Q: What is the target?

A: It is an ABM domain-containing protein from Micrococcaceae, possibly just one domain of the full protein. The binder is a nanobody of 125 residues.

Q: Here is the target sequence: MFARVSTYRPAPDSTGAPSGETVNQVLALPGCRGIYYLLGKANTSLSITLWDDEEALAGSRQEADRIRSETSAEQHMEVLGVDEFDVLVQHLKE

And here is the starting nanobody: QVQLVESGGGSVQAGGSLRLSCAASGNISNIYAMGWFRQGPGKEREGVASILIGGGSTYYTDSVKGRFTISQDNAKNTIYLQMNSLKPEDTAMYFCAGSEHFALGRYFGRAVAYWGRGTQVTVSS

The two are predicted to dock like this:
């Protein structure tokens, strides 16, 4: 399991969160296992996308970059960084 | 073609309770957040509470925390606002709102796509 973490700073006029359409576009990418979108208290937000394997993570990079660029511009959000990770532990209680 | 219909407004004395309902109908598959705004006499419209549909995360403005509770019944496509310990300053027209974004708190108002017609709440001292 792999993750891509995008960090944003919303502008004062930002909508601050993705549309359902944007979330569905990401979930439709081959090997996408899910998405978290997090709002921080210090005017920061994160998106975390989860991927089956390293090939899915790498194969999604170009389209994920396109989606991020379009949605961050539409939502008036500054992209602060994009980082990729191995997921060492994933455990969600029901 | 989304309709939001509020109900449950009325007059109560200070300390009383009311429960507002907002039923969503039409092409609602793209609604991911719902909530309540209010506009009191001579005041700007302000956010009161919001909820992510399905996920259940909630937000409340500070002046209603601990007194108001937002909830959802997804089988009925309805959200509720339970208003307890009502004060005269809660007197306002209350509006249901819906968003196509997963938006809470300060972001919800900027992401509203649909508004209800409002229901009046009057709290007498």
């Amino acid at each position: 399991m792999f993750a891509r973490v995008s960090t944003y700073r919303p502008a004062p006029d930002s909508t601050g969160a993705p549309s359902g359409e944007t979330v569905n576009q990401v979930l439709a990418l081959p090997g996408c296992r899910g998405i978290y979108y997090l709002l921080g208290k210090a005017n920061t937000s994160l998106s975390i996308t989860l991927w089956d394997d390293e090939e899915a993570l790498a194969g999604s990079r170009q389209e994920a970059d396109r989606i991020r660029s379009e949605t961050s511009a539409e939502q008036h959000m500054e992209v602060l960084g994009v980082d990729e990770f191995d997921v060492l532990v994933q455990h969600l209680k029901e | 073609q989304v309709q939001l219909v509020e109900s449950g407004g009325g007059s109560v004395q200070a300390g009383g309770s009311l429960r507002l309902s907002c039923a969503a109908s039409g092409n609602i598959s793209n609604i991911y957040a719902m909530g309540w705004f209010r506009q009191g006499p001579g005041k700007e419209r302000e956010g009161v509470a919001s909820i992510l549909i399905g996920g259940g995360s909630t937000y409340y403005t500070d002046s209603v925390k601990g007194r108001f509770t937002i909830s959802q019944d997804n089988a009925k496509n309805t959200i509720y606002l339970q208003m307890n310990s009502l004060k005269p300053e809660d007197t306002a027209m209350y509006f249901c709102a819906g968003s196509e974004h997963f938006a809470l708190g300060r972001y919800f108002g900027r992401a509203v796509a649909y508004w209800g017609r409002g229901t009046q709440v009057t709290v007498s001292s």

Where is the site?

A: It centres on a target loop running from Ala11 to Ser19. Around this lie Pro10 and Leu39 in strands, Asn43 in another loop, and the helical residues Gly20, Val23, Asn24, Glu74 and Gln75. Numbering is sequential along each chain, with no antibody scheme. All structures and binding outcomes here are computed, and none is measured.

Q: Take the starting nanobody as the parent sequence, and suppose it has isoleucine in place of Tyr107, in CDR3. Does it become a poorer binder?

A: Yes, a poorer one is predicted. The tyrosine lies against the target's Pro10, Thr15, Gly16 and Leu39, whereas the variant has no reliable placement. A short, branched side chain probably cannot cover the same surface as a flat ring.

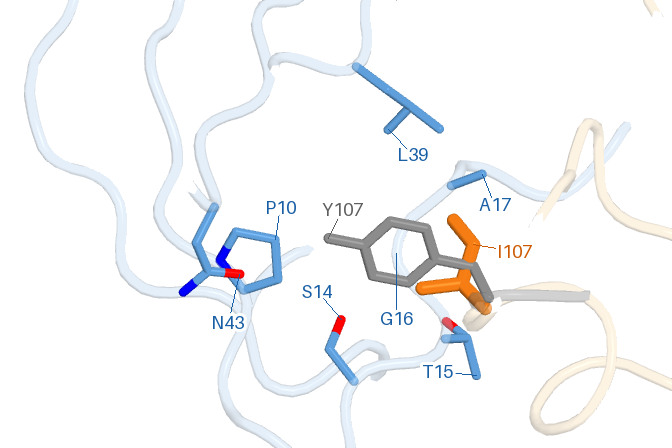
Isoleucine (orange) in place of Tyr107 (gray), overlaid on the parent's pose, with target residues including Pro10, Thr15, Gly16 and Leu39 in blue. Here and below, any dashes link polar atoms that lie close in one sampled model; the description keeps to bonds found in a majority of the models.

Q: Predict how leucine in place of Arg110, also in CDR3, affects complex formation.

A: It is predicted to be strongly disfavoured. The arginine hydrogen-bonds to the backbone of the target's Pro12 and rests against Asp13. Leucine's side chain cannot donate such a bond, which may be why the variant finds no convincing pose.

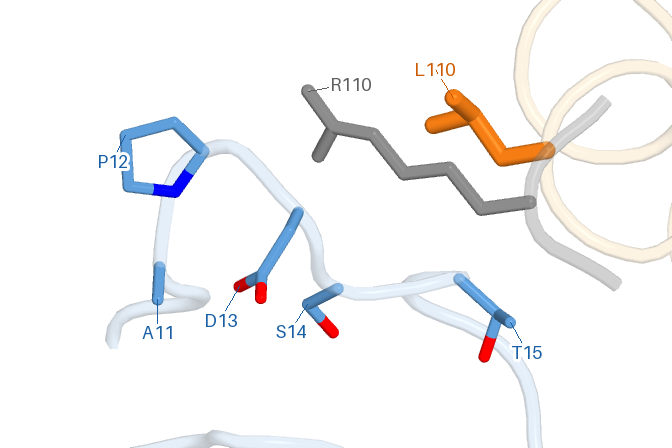
Leucine in place of Arg110, near the target's Pro12 and Asp13.

Q: Does leucine in place of Phe102, in CDR3, weaken the interaction?

A: Yes, it is expected to. Phe102 forms a backbone-to-backbone hydrogen bond with the target's Pro18 and contacts Ser19, Gly20 and Val23. With leucine, the binding geometry is uncertain. The backbone groups remain available, so the loss of the broad ring is the likelier cause.

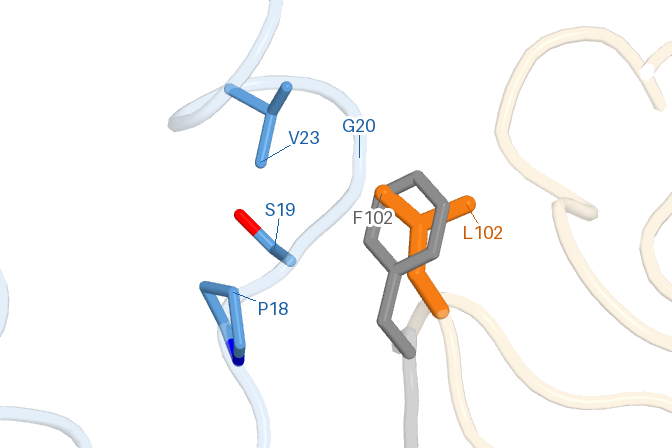
Leucine in place of Phe102, beside the target's Pro18, Ser19, Gly20 and Val23.

Q: With leucine in place of Tyr107, is binding tightened or loosened?

A: Loosened, in the prediction. No dependable arrangement replaces the tyrosine's contacts with the target's Pro10, Thr15, Gly16 and Leu39. Leucine and isoleucine both fall short, suggesting that hydrophobicity alone is not enough here.

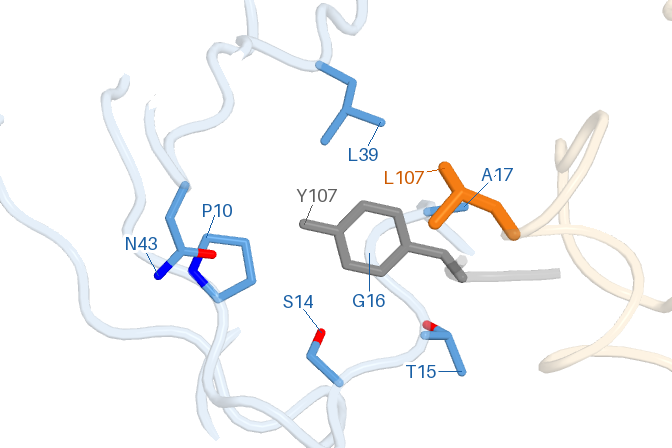
Leucine in place of Tyr107, near the target's Pro10, Thr15, Gly16 and Leu39.

Q: Where does the variant with histidine in place of Arg110 stand relative to the parent?

A: Ahead in predicted binding, so it becomes the parent sequence. Histidine keeps the hydrogen bond to the target's Pro12 backbone and the contact with Asp13, and also reaches Ser14. The binder's His101 gains contact with the target's Thr15. A compact, less flexible donor seems to suit this loop, and a full positive charge appears unnecessary.

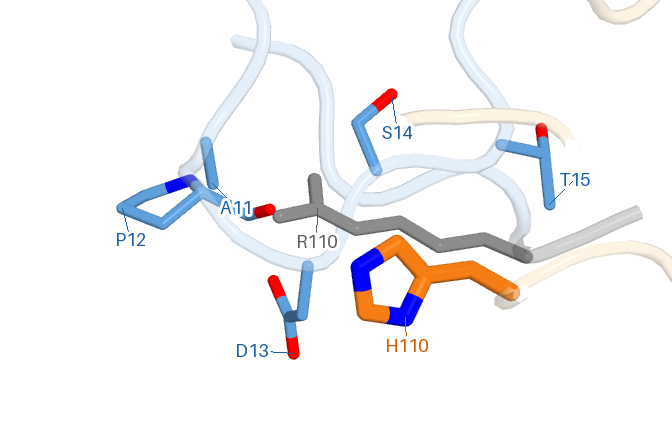
Histidine in place of Arg110, beside the target's Pro12, Asp13 and Ser14.

Q: Suppose lysine stands in place of Arg106, in CDR3. Is the binder poorer?

A: No, it is modelled as about as good as before, and the parent keeps arginine. Although Arg106 hydrogen-bonds to the target's Asn43 in the starting design, in this parent it only grazes Ala11, Pro12 and Asn43. Lysine makes no lasting contact, but there seems little to lose.

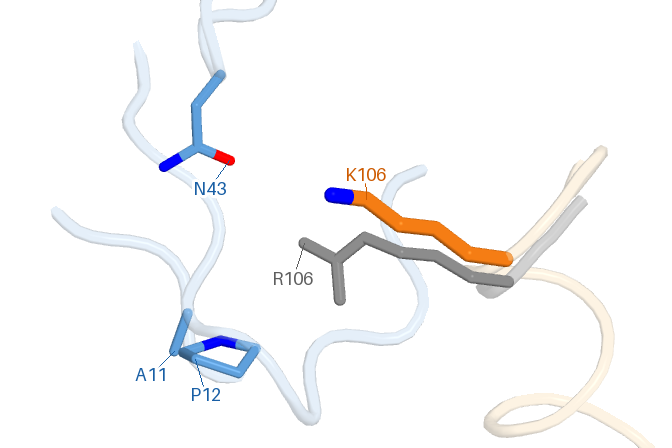
Lysine in place of Arg106, with the target's Ala11, Pro12 and Asn43.

Q: What does tyrosine in place of His101, in CDR3, do to complex formation?

A: It is predicted to favour it, and the substitution is carried forward. Both rings lie against the target's Thr15, Pro18 and Ser19, but tyrosine trades histidine's hydrogen bond to the Ala17 backbone for one to Glu74. The binder's His110 loses touch with Ser14. The longer ring plausibly helps by linking the target's loop to a helix.

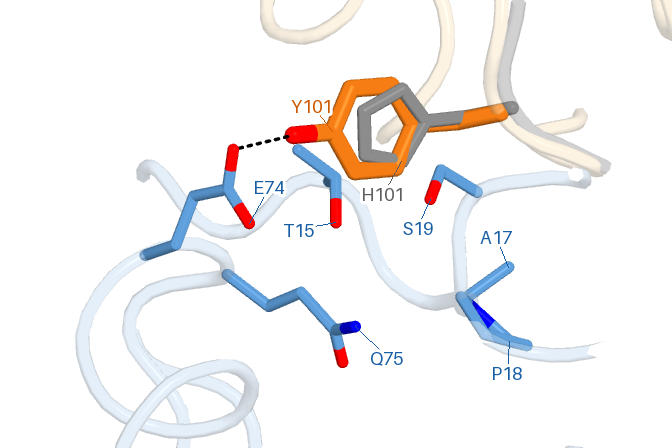
Tyrosine in place of His101, among the target's Thr15, Ala17, Pro18, Ser19 and Glu74.

Q: Does arginine in place of Tyr107 weaken the interaction?

A: Yes, by a large predicted margin. Arginine stays against the target's Thr15 and hydrogen-bonds to Asn43 and the backbones of Ala11 and Ser14, but gives up the tyrosine's contacts with Pro10, Gly16 and Leu39. Elsewhere, the binder's Tyr101 gains Gln75, and its Ala103 settles against Thr15 while its Ala111 leaves that residue. The new polar bonds apparently cannot make up for the ring's packing.

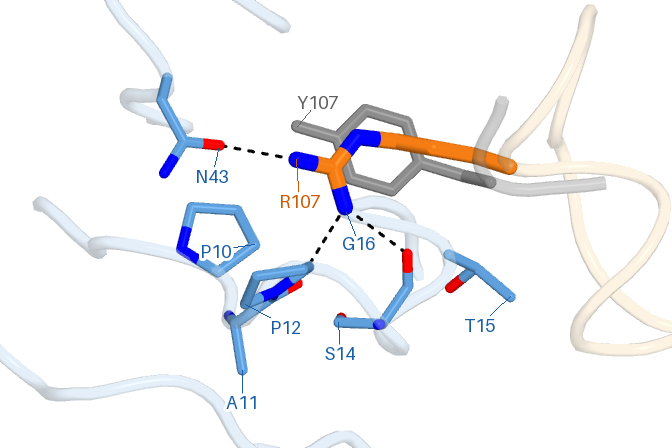
Arginine in place of Tyr107, near the target's Pro10, Ala11, Ser14, Thr15 and Asn43.

Q: With glutamine in place of Phe102, is binding tighter or looser?

A: Much looser, by the look of the prediction. The phenylalanine covers the target's Pro18, Ser19, Gly20 and Val23, while the variant cannot be placed with confidence. A flexible, polar amide is probably a poor match for this largely nonpolar patch.

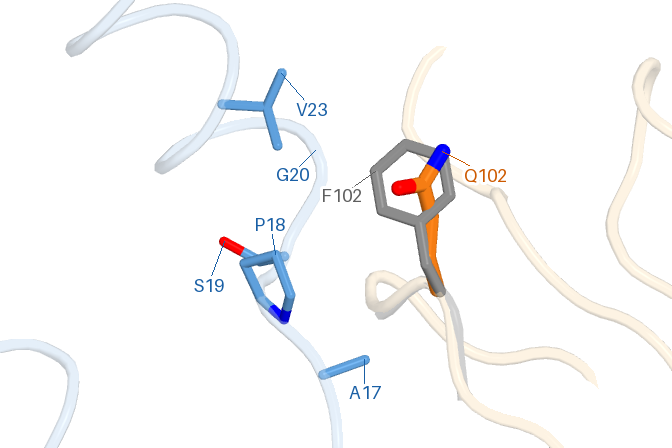
Glutamine in place of Phe102, overlaid on the parent's pose by the target's Pro18, Gly20 and Val23.

Q: How does the variant with arginine in place of Tyr101 compare with the parent?

A: It falls far behind in computed binding. Arginine keeps the target's Thr15 and Pro18, forms a salt bridge with Glu74 and hydrogen-bonds to the Ala17 backbone, and the binder's His110 regains Ser14. Only the contact with Ser19 goes, so the contacts do not readily explain so large a drop. A rigid ring may matter more than a charge pair.

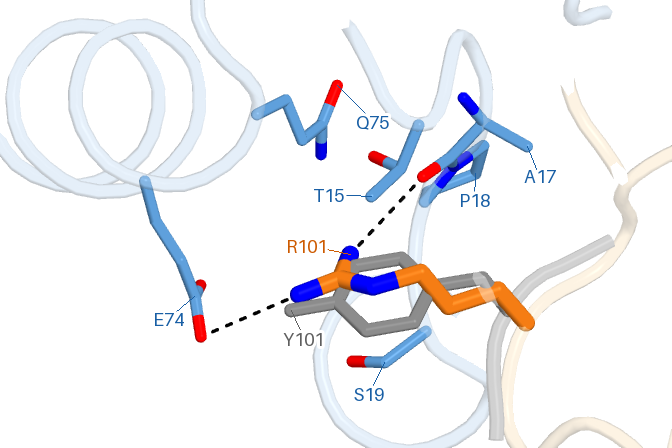
Arginine in place of Tyr101, with the target's Thr15, Ala17, Pro18 and Glu74.

Q: Suppose there is aspartate in place of Tyr32, in CDR1. Does that make a poorer binder?

A: Yes, a far poorer one is expected. The tyrosine rests on the target's Gly20, and with aspartate no trustworthy pose emerges. Glycine leaves its backbone exposed to a flat ring, a fit that a short, charged side chain is unlikely to reproduce.

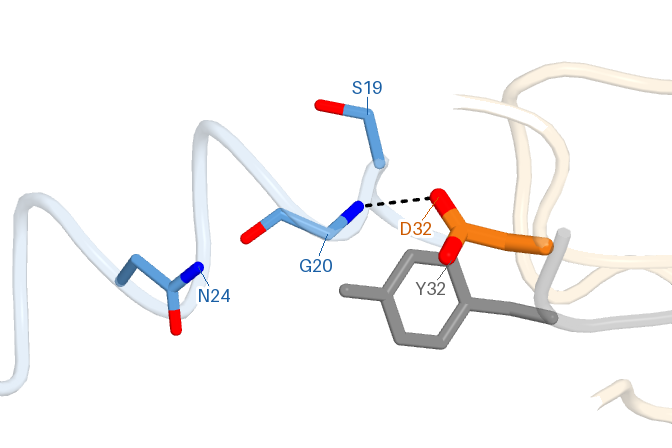
Aspartate in place of Tyr32, near the target's Ser19, Gly20 and Asn24.

Q: Predict the effect of arginine in place of Tyr32 on complex formation.

A: It is predicted to be heavily disfavoured. The tyrosine's contact with the target's Gly20 again gives way to an uncertain arrangement. Since both charges fare badly, the spot probably prefers a neutral ring.

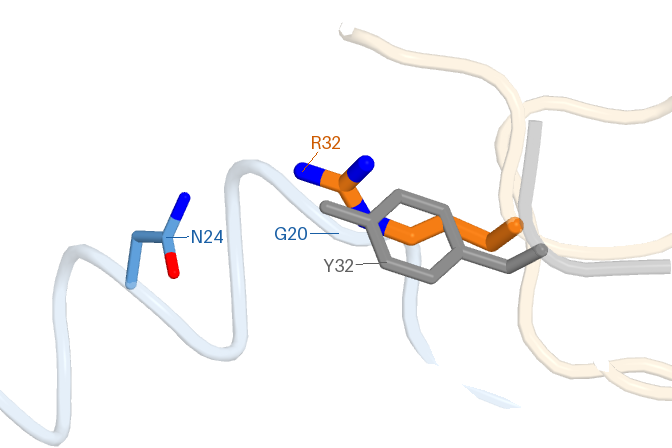
Arginine in place of Tyr32, near the target's Gly20 and Asn24.

Q: Does serine in place of Tyr101 weaken the interaction?

A: Yes, greatly, according to the prediction, which leaves the nanobody's position in doubt. Serine keeps a hydroxyl but is presumably too short to reach the target's Glu74 or cover Thr15, Pro18 and Ser19 as tyrosine does.

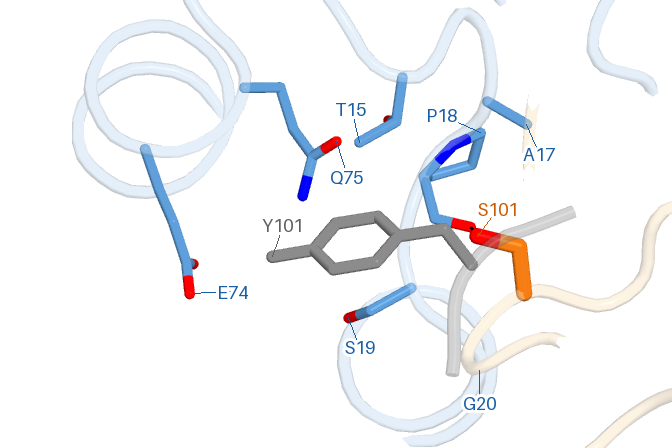
Serine in place of Tyr101, with the target's Thr15, Pro18, Ser19 and Glu74.

Q: With serine in place of Tyr107, does binding tighten or loosen?

A: It loosens sharply in the model. Tyrosine spans the target's Pro10, Ser14, Thr15, Gly16 and Leu39, and the variant has no well-defined pose. Together with the isoleucine, leucine and arginine results, this points to a need for the large ring.

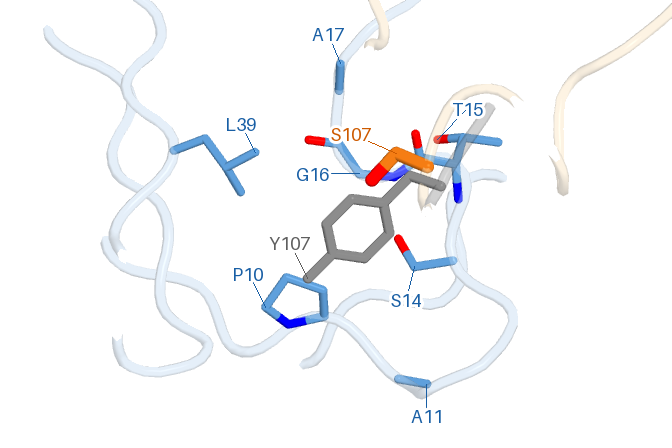
Serine in place of Tyr107, overlaid on the parent's pose near the target's Pro10, Thr15, Gly16 and Leu39.

Q: Where does isoleucine in place of Phe102 leave the binder relative to the parent?

A: Far behind in predicted binding, with no secure placement. Isoleucine is nonpolar but, like leucine, lacks the flat face that phenylalanine lays across the target's Pro18, Ser19, Gly20 and Val23. Its branching close to the backbone might also disturb the hydrogen bond to Pro18.

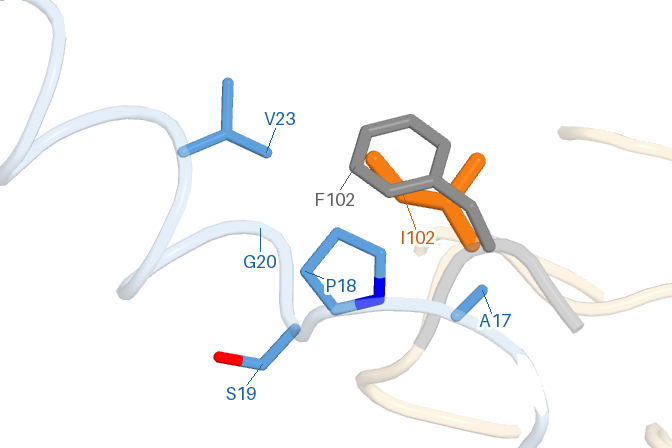
Isoleucine in place of Phe102, beside the target's Pro18, Ser19, Gly20 and Val23.

Q: Suppose histidine is in place of Ala103, in CDR3. Is the binder poorer for it?

A: Yes, it is predicted to be much poorer. Alanine only brushes the target's Thr15 and Ala17, yet with histidine the complex no longer takes a clear shape. There may simply be no room for a ring so near the loop.

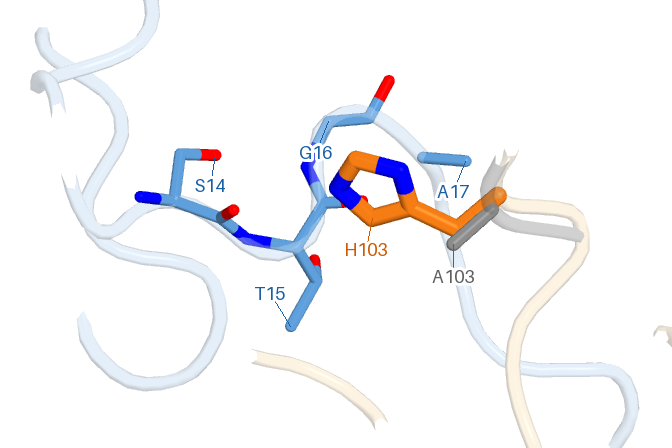
Histidine in place of Ala103, overlaid on the parent's pose by the target's Thr15, Gly16 and Ala17.

Q: How does serine in place of Ala103 affect complex formation?

A: It is predicted to favour it, and this variant becomes the parent sequence. Alanine's glancing contact with the target's Thr15 and Ala17 gives way to a hydrogen bond with the Thr15 backbone. Serine seems small enough to fit while adding a polar anchor.

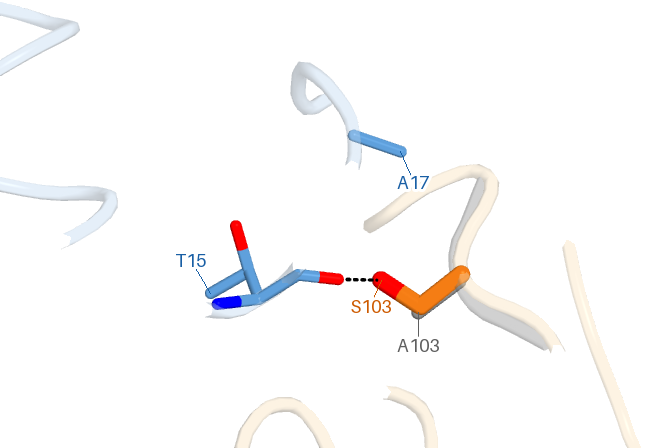
Serine in place of Ala103, beside the target's Thr15 and Ala17.

Q: Does glycine in place of Ser103 weaken the interaction?

A: Yes, the predicted loss is large. Glycine only skims the target's Thr15 and Ala17, and the bond to the Thr15 backbone disappears, as does a hydrogen bond this parent has between the binder's Tyr107 and the target's Asn43. Glycine may also leave CDR3 too flexible.

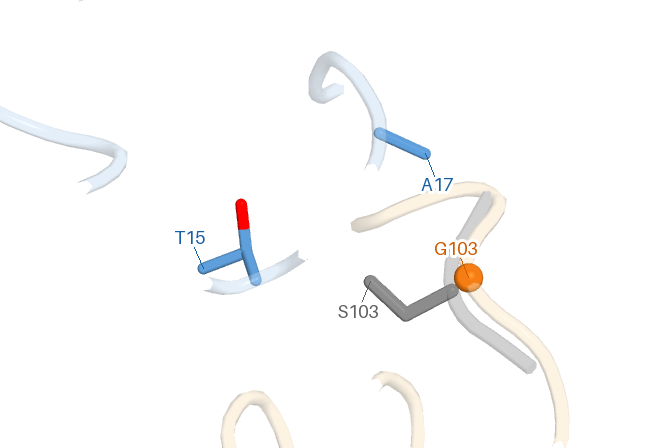
Glycine in place of Ser103, beside the target's Thr15 and Ala17.

Q: Which design is best overall?

A: It is the one with histidine in place of Arg110, tyrosine in place of His101 and serine in place of Ala103. Its predicted binding is far better than that of the start, and its interface is modelled with confidence.

Its sequence is: QVQLVESGGGSVQAGGSLRLSCAASGNISNIYAMGWFRQGPGKEREGVASILIGGGSTYYTDSVKGRFTISQDNAKNTIYLQMNSLKPEDTAMYFCAGSEYFSLGRYFGHAVAYWGRGTQVTVSS

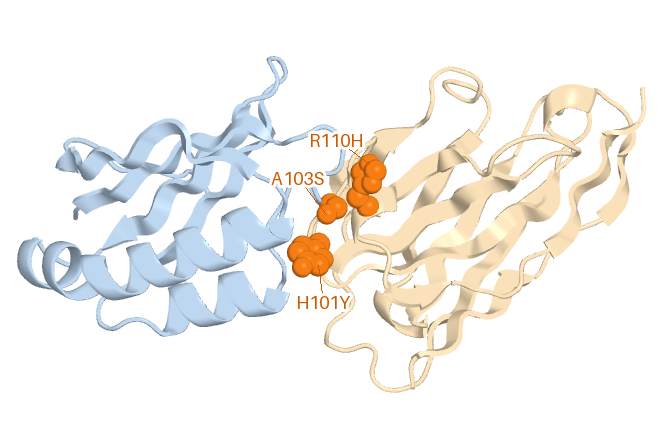
The final complex, with the target pale blue, the binder pale orange and the side chains that differ from the start as orange spheres.

Q: What does this target want from a binder?

A: The predictions favour aromatic rings spread over the target's loop and its surroundings, mostly from CDR3. The binder's Tyr107 covers the Pro10, Thr15 and Leu39 region, Phe102 covers Pro18 to Gly20 and Val23, Tyr101 links the loop to Glu74, and Tyr32 of CDR1 rests on Gly20.

They also favour compact hydrogen-bonding side chains facing the target's backbone: serine at binder position 103 for Thr15, and histidine at 110 for Pro12. The binder's Glu100 bonds backbone to backbone with Gly20 and its Ala111 touches Thr15, though neither is varied. Position 106 accepts either arginine or lysine.

The predictions argue against aliphatic, small polar or charged replacements for those aromatic rings, even ones that add hydrogen bonds or a salt bridge. They also argue against leucine at 110, and against either a bulky ring or glycine at 103.